# Mutations in a minibinder against a Poaceae leucine-rich repeat protein

The target is a leucine-rich repeat-containing N-terminal plant-type domain-containing protein from Poaceae.

Target sequence: MAGTLNELILLNSGISSCIPPEIGKLDKLTVLDLSFNSIAGTLPDTIGNMRALEQLDVSHNMLAGEIPESICELPRLKNFTYSYNFFCGEPHRCLEVPRIDDRQNCIAGRPDQRSGEACIAFLHRPPVHCDAHGCIAPPNLPPPPPPVHAPPPPVY

Starting binder sequence: MKDFEKLLKVIIAASDKDISLFLDNGELFIYGKLSDEEFEKLAEKLKEVLSKAQPSGSSIKVKRINKYSEEEQKKAQEIIKEYREWKKKR

Backbone model:
């Protein structure tokens, strides 16, 4: 039961591809943080298989599409951060997660979203289609800028 | 890119160990219960995959948080504590 990978933090690591669906095989993980990268494509619905997850952070990337409802149904998920992306669909189930951060996306009806101009500009980019083996082509646009007071990398 | 897929395959293969991986800004910390042989094998695989994913001229430094130096363990645990405190404030 014990003795499995608990935390995977790939913060600010230059990742510019899509999230492979195989991420869902890490079903004992309690923390997954892929924030502050240039990850594109959609969130794979296989993350909904990661039933031990308590914290999921994919913020500050170039993710798009609809958040899979299966992720927001995860039984132990307490903190889901997906701010500063280009998501356009958010199942209402996600609003039931104890703590979410959905700011600065393209989600109709939610407060503190990107401007309509920014969302339209993103949609006019060549689409990124991620297959099971990764991205076909990275987006041409730079990643969304961090907030003015983005966290600094940890000092070691 | 294929290198993230390759990275994930290495991580999945190590996922039966009681460890955590913390990669930030070109430095990879591995902590938890690993033998020296297991650490060296994992670090070599991760260095290879991560170096190909880095910008030109960058290399990955891999550090074992549970190294025998008490000073290094203290410093690494403080970095992880700072990360966790920062996450609570978001």
């Amino acid at each position: 039961m014990a003795g499995t990978l608990n935390e995977l933090i790939l913060l600010n690591s230059g990742i510019s591809s899509c999230i492979p669906p195989e991420i869902g095989k890490l079903d004992k993980l309690t923390v997954l943080d892929l924030s502050f990268n240039s990850i594109a494509g959609t969130l794979p619905d296989t993350i909904g298989n990661m039933r031990a997850l308590e914290q999921l952070d994919v913020s500050h990337n170039m993710l798009a599409g609809e958040i899979p409802e299966s992720i927001c149904e995860l039984p132990r998920l307490k903190n889901f951060t997906y701010s500063y992306n280009f998501f356009c669909g958010e199942p209402h189930r996600c609003l039931e997660v104890p703590r979410i951060d959905d700011r600065q996306n393209c989600i109709a009806g939610r407060p503190d979203q990107r401007s309509g101009e920014a969302c339209i500009a993103f949609l006019h980019r060549p689409p990124v289609h991620c297959d099971a083996h990764g991205c076909i082509a990275p987006p041409n646009l730079p990643p969304p800028p961090p907030p003015v007071h983005a966290p600094p990398p940890p000092v070691y | 890119m294929k290198d993230f897929e390759k990275l994930l395959k290495v991580i999945i293969a190590a996922s039966d160990k009681d460890i955590s991986l913390f990669l930030d800004n070109g430095e990879l910390f591995i902590y938890g219960k690993l033998s020296d042989e297991e650490f060296e094998k994992l670090a070599e695989k991760l260095k290879e995959v991560l170096s190909k994913a880095q910008p030109s001229g960058s290399s990955i430094k891999v550090k074992r948080i549970n190294k025998y130096s008490e000073e290094e363990q203290k410093k690494a645990q403080e970095i992880i504590k700072e990360y966790r405190e920062w996450k609570k404030k978001r």

All structures and effects on binding described here are a model's predictions, and none has been measured.

## Round 1: Lys17→Trp

Binder Lys17, in a loop, forms backbone hydrogen bonds with target Gly3 and Leu5. For the Lys17→Trp variant, predicted affinity stays level with the starting design, which remains the parent sequence. Trp17 keeps the Leu5 bond but loses the one to Gly3. The position appears to act through its backbone, so a larger side chain adds little.

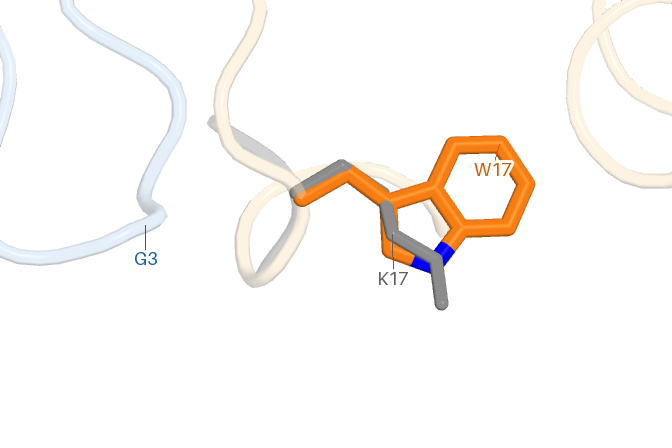
Lys17→Trp near target Gly3, with the old side chain gray, the new one orange and target residues blue. Each close-up shows one of several predicted models, with close polar atoms joined by dashes; a bond that most other predictions lack is treated as absent in the text.

## Round 2: Leu23→Glu

Leu23, in the binder's first strand, pairs with the backbone of target Ile9 and Leu11, packs against Leu10 and Ser13, and hydrogen-bonds to Ser13. The prediction for Leu23→Glu is a loss of binding, and the mutation is dropped. Only the Ile9 pairing survives, and neighboring binder Asp24 loses contact with target Leu11. A carboxylate probably suits this partly nonpolar site poorly.

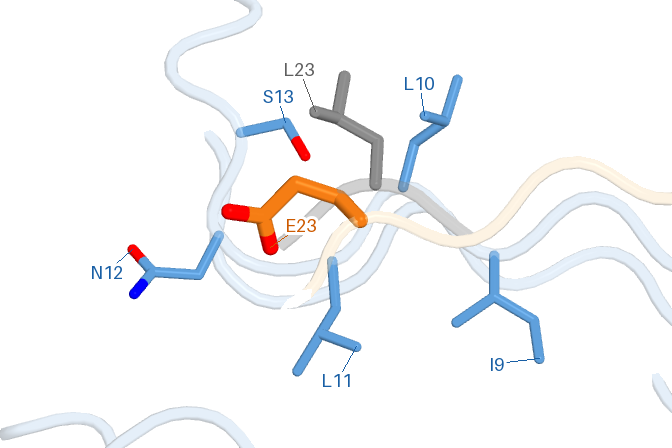
Leu23→Glu with target Ile9, Leu10, Leu11, Asn12 and Ser13.

## Round 3: Asp24→Asn

Binder Asp24 lies against target Leu11 and hydrogen-bonds to Tyr156. Modelled binding of the Asp24→Asn variant shows a gain, and it becomes the parent sequence. Asn24 gives up the Tyr156 bond but touches target Pro154 as well as Leu11. A neutral amide may be easier than a carboxylate to shelter among these nonpolar residues.

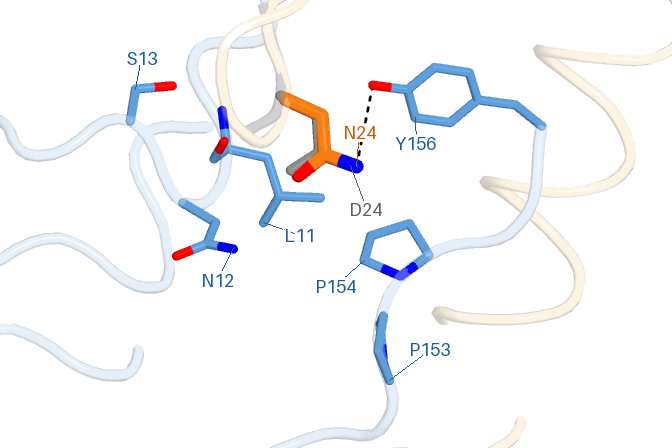
Asp24→Asn with target Leu11, Pro154, Tyr156 and nearby residues.

## Round 4: Lys2→Thr/Leu23→His

Binder Lys2 has no lasting target contact, while Leu23 sits along target Ile9 to Ser13. With Lys2→Thr/Leu23→His, predicted binding moves upward, and both mutations are carried forward. Thr2 meets target Ser17. His23 keeps the strand pairing and hydrogen-bonds to target Ser13, although the Leu10 contact goes. Binder Phe4 also reaches target Cys18 and Ile39, and a like-charge approach between binder Glu5 and target Glu22 disappears. Histidine may fit where glutamate did not because it can be polar without being charged, but the gain belongs to the pair.

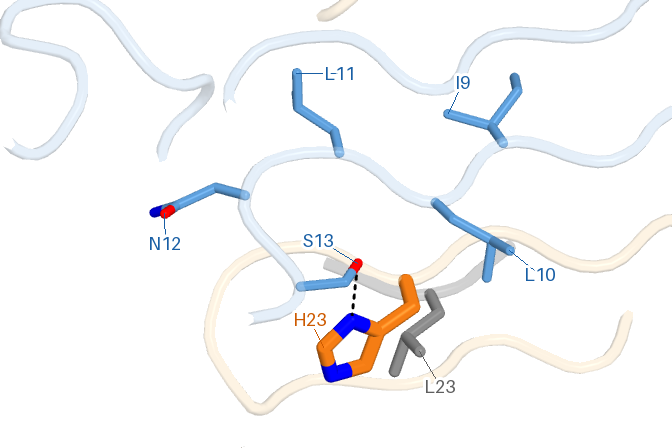
Leu23→His beside the target segment from Ile9 to Ser13.

## Round 5: Leu21→Ser/Glu27→Met

Binder Leu21 packs against target Leu5 and Leu8 while its backbone pairs with Glu7 and Ile9. Binder Glu27, in the second strand, makes no consistent contact. When Leu21→Ser/Glu27→Met is tried, modelled binding drops sharply, and the parent sequence is kept. Ser21 retains the pairing but touches neither leucine, and binder Ser15, Lys17 and Ile19 all lose their hold on target Leu5. Met27 reaches target Pro154 and Tyr156, which apparently cannot offset the lost hydrophobic packing.

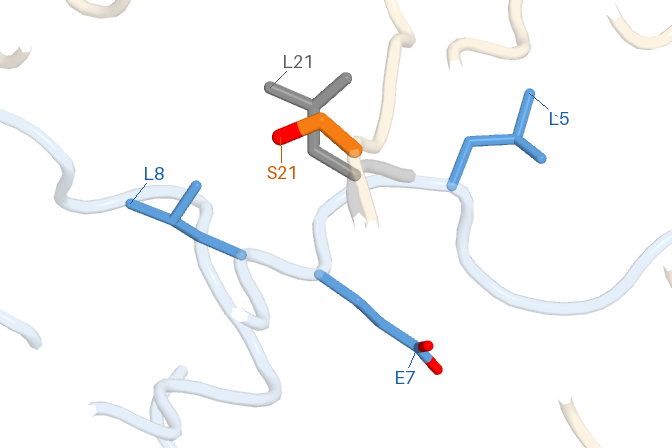
Leu21→Ser with target Leu5, Glu7 and Leu8.

## Round 6: Ser20→Asn

Ser20, in the binder's first strand, rests against target Glu7. For the Ser20→Asn variant, predicted affinity is about that of the parent sequence, which is retained. Asn20 stays against Glu7 and hydrogen-bonds to its backbone. Serine makes the same bond in the starting design, so the amide probably offers little that is new.

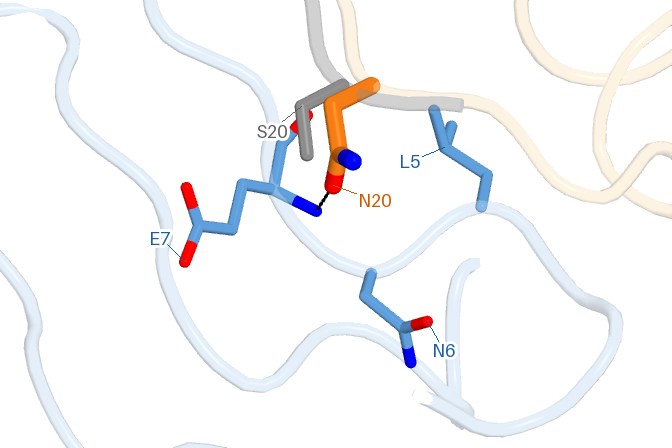
Ser20→Asn with target Leu5, Asn6 and Glu7.

## Round 7: Leu7→Tyr/Ile79→Arg

Leu7, in the binder's first helix, touches target Leu10, and Ile79, in its third helix, touches target Tyr156. The computed result for Leu7→Tyr/Ile79→Arg is a large loss of binding, and neither mutation is kept. Arg79 still meets Tyr156, but Tyr7 finds no stable partner. Binder Phe4 loses target Ile39 and binder Ile12 loses target Glu22, although binder Lys17 gains a backbone bond to target Thr4. The bulkier tyrosine may unseat the first helix, but an effect of the arginine cannot be excluded.

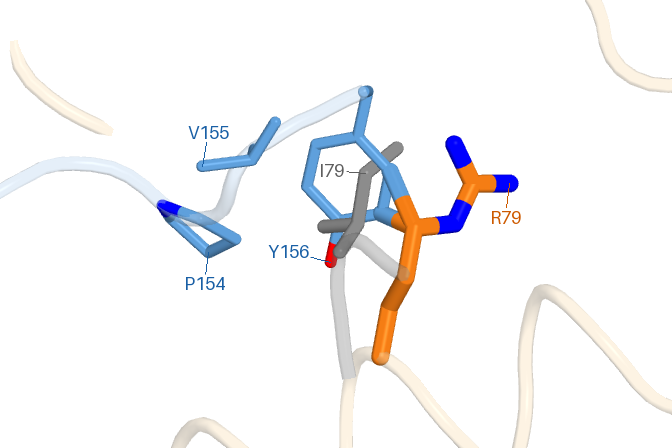
Ile79→Arg with target Pro154, Val155 and Tyr156.

## Round 8: Leu21→Ala

Here binder Leu21, which contacts target Leu5 and Leu8, is changed alone. Modelled binding of Leu21→Ala shows a loss relative to the parent sequence, so leucine stays. Ala21 preserves the backbone pairing but reaches neither leucine, and the binder shifts on the target. A few contacts appear along its first strand and the preceding loop, while its first helix loses target Cys18, Glu22 and Ile39. Strand pairing alone seems insufficient to hold the original position.

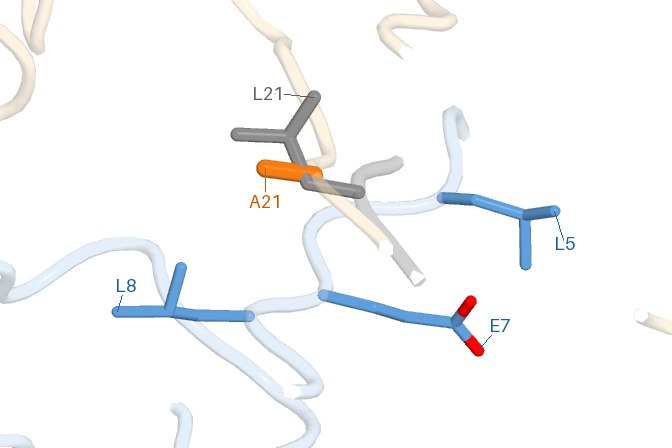
Leu21→Ala with target Leu5, Glu7 and Leu8.

## Round 9: Leu21→Gln/Asn25→Asp

Binder Leu21 bridges target Leu5 and Leu8, and binder Asn25, in a loop, lies against target Asn12 and bonds to its backbone. With Leu21→Gln/Asn25→Asp, predicted binding moves steeply downward, and both mutations are discarded. Asp25 keeps only the backbone bond. Gln21 reaches Leu8 but not Leu5, which exchanges its contacts with binder Ser15, Lys17 and Ile19 for others with Ser20 and Tyr31. Although Asp25 may contribute, the resemblance to the serine variant suggests that position 21 needs nonpolar character as well as size.

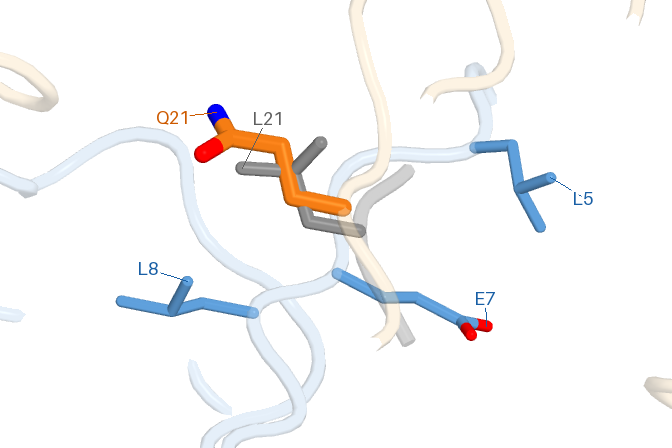
Leu21→Gln with target Leu5, Glu7 and Leu8.

## Round 10: Glu5→Lys/Asp18→Asn/Phe29→Leu

Binder Glu5 touches target Pro20, binder Asp18 touches target Gly3, and binder Phe29 has no regular partner on the target. When Glu5→Lys/Asp18→Asn/Phe29→Leu is tried, modelled binding holds steady, and the parent sequence stands. Lys5 only grazes target Pro20 and Glu22, Asn18 stays on Gly3, and Leu29 remains off the interface. The binder's N-terminus trades target Ser17 for Ser13, Gly14 and Ser16, while binder Phe4 loses target Cys18 and Ile39. These small changes may cancel.

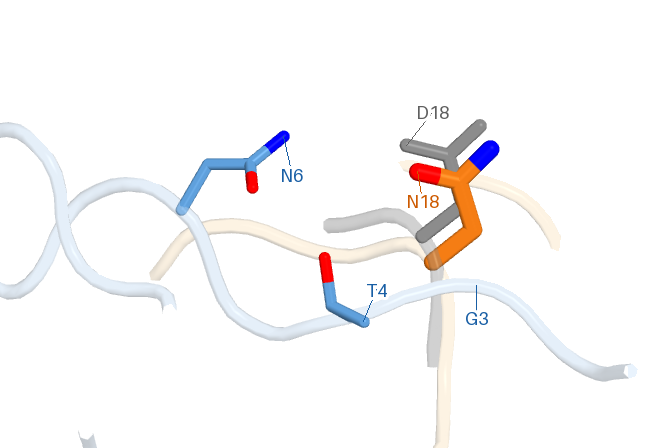
Asp18→Asn with target Gly3, Thr4 and Asn6.

## Round 11: Asp18→Pro/Ala53→Met

Binder Asp18 lies on target Gly3, and Ala53, in the binder's second helix, lies on target Gly14. For the Asp18→Pro/Ala53→Met variant, predicted affinity rises, making it the new parent sequence. Pro18 keeps the Gly3 contact, and Met53 extends to target Ile15. Binder Phe4 loses target Cys18 and Ile39, and binder Trp86 loses target Leu11. The added hydrophobic reach of methionine could explain the gain, as could a stiffer loop from proline, and the round does not separate them.

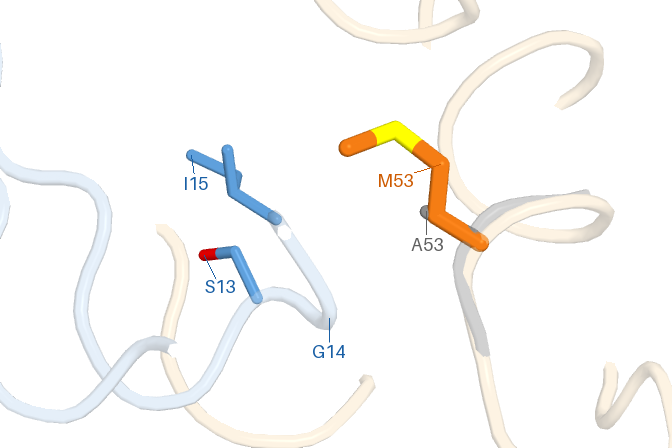
Ala53→Met with target Ser13, Gly14 and Ile15.

## Round 12: Lys17→Leu/Arg90→Gln

Binder Lys17 bonds to the backbone of target Leu5. The binder's terminal Arg90 packs against target Phe36, forms a salt bridge with Asp57 and hydrogen-bonds to Ser59. The prediction for Lys17→Leu/Arg90→Gln is essentially no change in binding, and the pair is not adopted. Leu17 keeps the backbone bond. Gln90 retains Phe36 and bonds through its backbone to target Arg103, but loses Asp57 and Ser59. The terminal salt bridge may be dispensable because binder Lys87 also engages this acidic patch and now bonds to target Ser35.

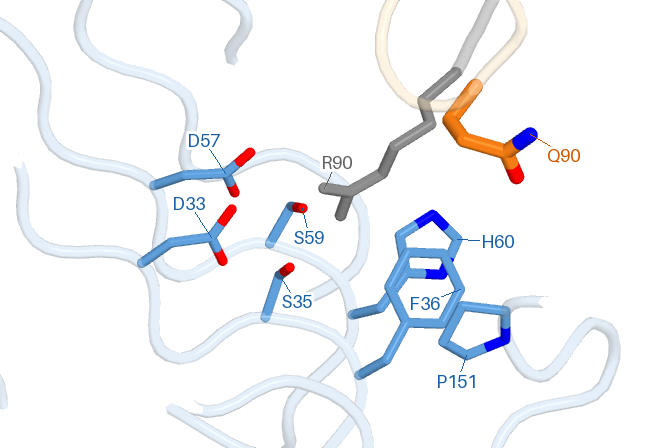
Arg90→Gln with target Phe36, Asp57, Ser59 and surrounding residues.

## Round 13: Lys17→Leu/Lys67→Pro

Binder Lys17 again starts with its backbone bond to target Leu5, while Lys67 lies in a binder loop without sustained target contact. Modelled binding of Lys17→Leu/Lys67→Pro is on a par with the parent sequence, which is left unchanged. Leu17 keeps the bond, and Pro67 adds no contact. Binder Trp86 regains target Leu11, whereas binder Ser15 no longer packs against target Leu5 and binder Arg84 loses its salt bridge to target Glu7. Side-chain identity at position 17 again appears to matter little.

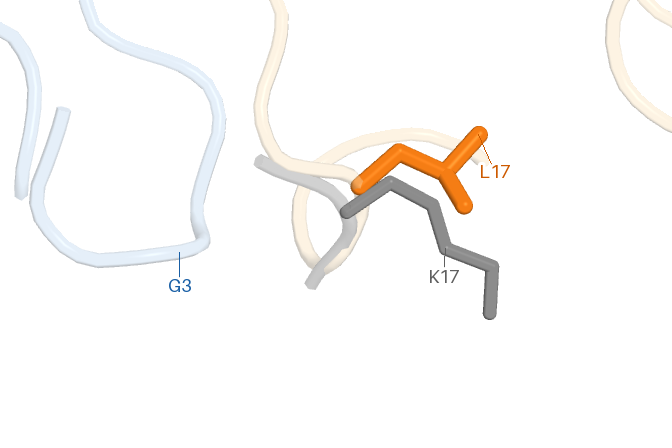
Lys17→Leu near target Gly3.

## Round 14: Pro18→Asp/Ser20→Asp/Asn24→Lys

Binder Pro18 touches target Gly3, and binder Ser20 packs against target Glu7 and bonds to its backbone. Binder Asn24 contacts target Leu11 and the backbone of Pro154. With Pro18→Asp/Ser20→Asp/Asn24→Lys, predicted binding moves upward, and all three mutations are carried forward.

The restored Asp18 forms a backbone hydrogen bond with Gly3, Asp20 bonds to the backbone of both target Asn6 and Glu7, and Lys24 lies against target Tyr156. Binder Phe4 recovers target Cys18 and Ile39, although binder Ile19, His23 and Asn25 lose backbone-to-backbone bonds. Better anchoring at the start of the strand may outweigh these losses, but no single mutation can be credited.

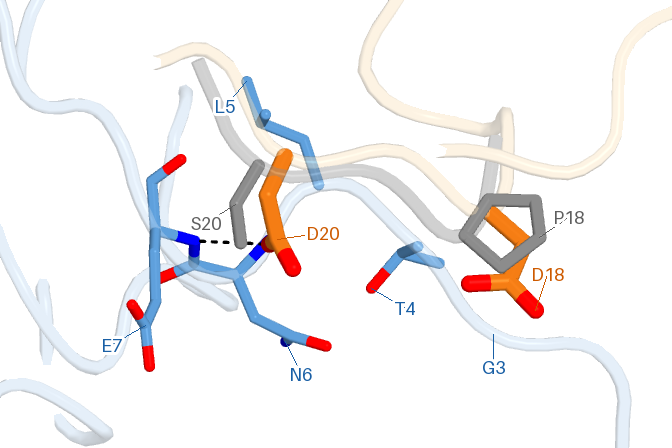
Pro18→Asp and Ser20→Asp along the target segment from Gly3 to Glu7.

## Round 15: Phe4→Arg/Asn25→Lys/Trp86→Leu

Binder Phe4 sits among target Ile15, Cys18, Ile19, Pro20, Leu34 and Ile39. Binder Asn25 only brushes the target's C-terminus, and binder Trp86 packs against target Leu11, Phe36, Pro154 and Tyr156. When Phe4→Arg/Asn25→Lys/Trp86→Leu is tried, modelled binding falls far below that of the parent sequence, and the variant is set aside.

Arg4 leaves the hydrophobic pocket for target Ser16, and binder Leu8 loses target Glu22 and Ile23. Leu86 keeps only Pro154 and Tyr156, while Lys25 packs against and bonds to Tyr156. Placing a charge at the pocket is a likely cause, though the smaller side chain at position 86 may share responsibility.

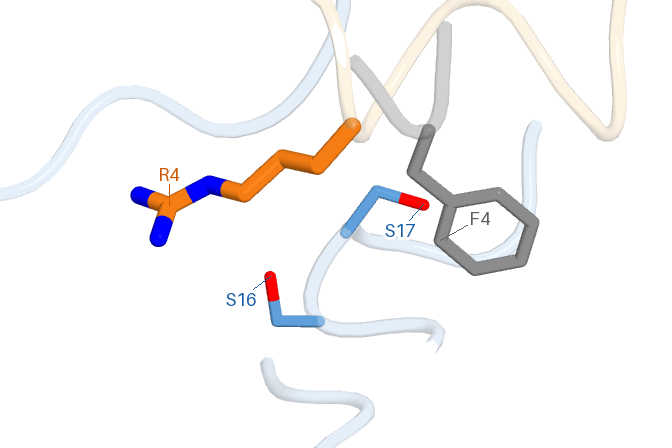
Phe4→Arg with target Ser16 and Ser17, the old binder being laid onto the new pose.

## Final design

The best design is that of round 14, which differs from the start by Lys2→Thr/Ser20→Asp/Leu23→His/Asp24→Lys/Ala53→Met. It is predicted to bind far better than the starting design, and its interface is modelled with confidence.

Final binder sequence: MTDFEKLLKVIIAASDKDIDLFHKNGELFIYGKLSDEEFEKLAEKLKEVLSKMQPSGSSIKVKRINKYSEEEQKKAQEIIKEYREWKKKR

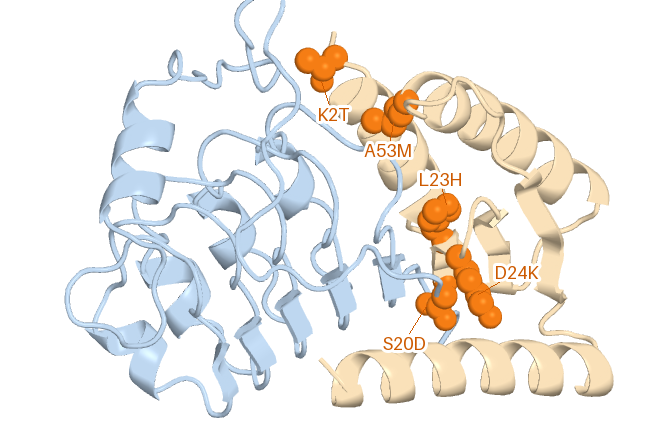
The whole final complex, with the target pale blue, the binder pale orange and side chains that differ from the start as orange spheres.

## What the target favors

The predictions favor a binder strand paired with target Glu7 and Ile9, with leucine at binder position 21 covering target Leu5 and Leu8. Beside it, the binder's first helix supplies nonpolar side chains: Phe4 fills the pocket around target Ile19 and Leu34, supported by Leu7, Leu8, Ile11 and Ile12. The best model also places binder Met53 on target Ile15.

Along the strand, the favored design has a short hydrogen-bonding side chain at position 20, histidine at 23 facing target Ser13, and a non-acidic residue at 24. The binder's third helix offers aromatic Tyr83 and Trp86 to the surface around target Ile9, Leu11, Phe36 and Tyr156, and basic Arg84 and Lys87 to target Glu7, Asp33 and Asp57. Binder positions 17 and 90 appear tolerant.

The predictions argue against small or polar residues at binder position 21 and glutamate at 23. Less certainly, because these mutations came in combinations, they also disfavor a charge at position 4, tyrosine at 7, arginine at 79 and a smaller side chain at 86.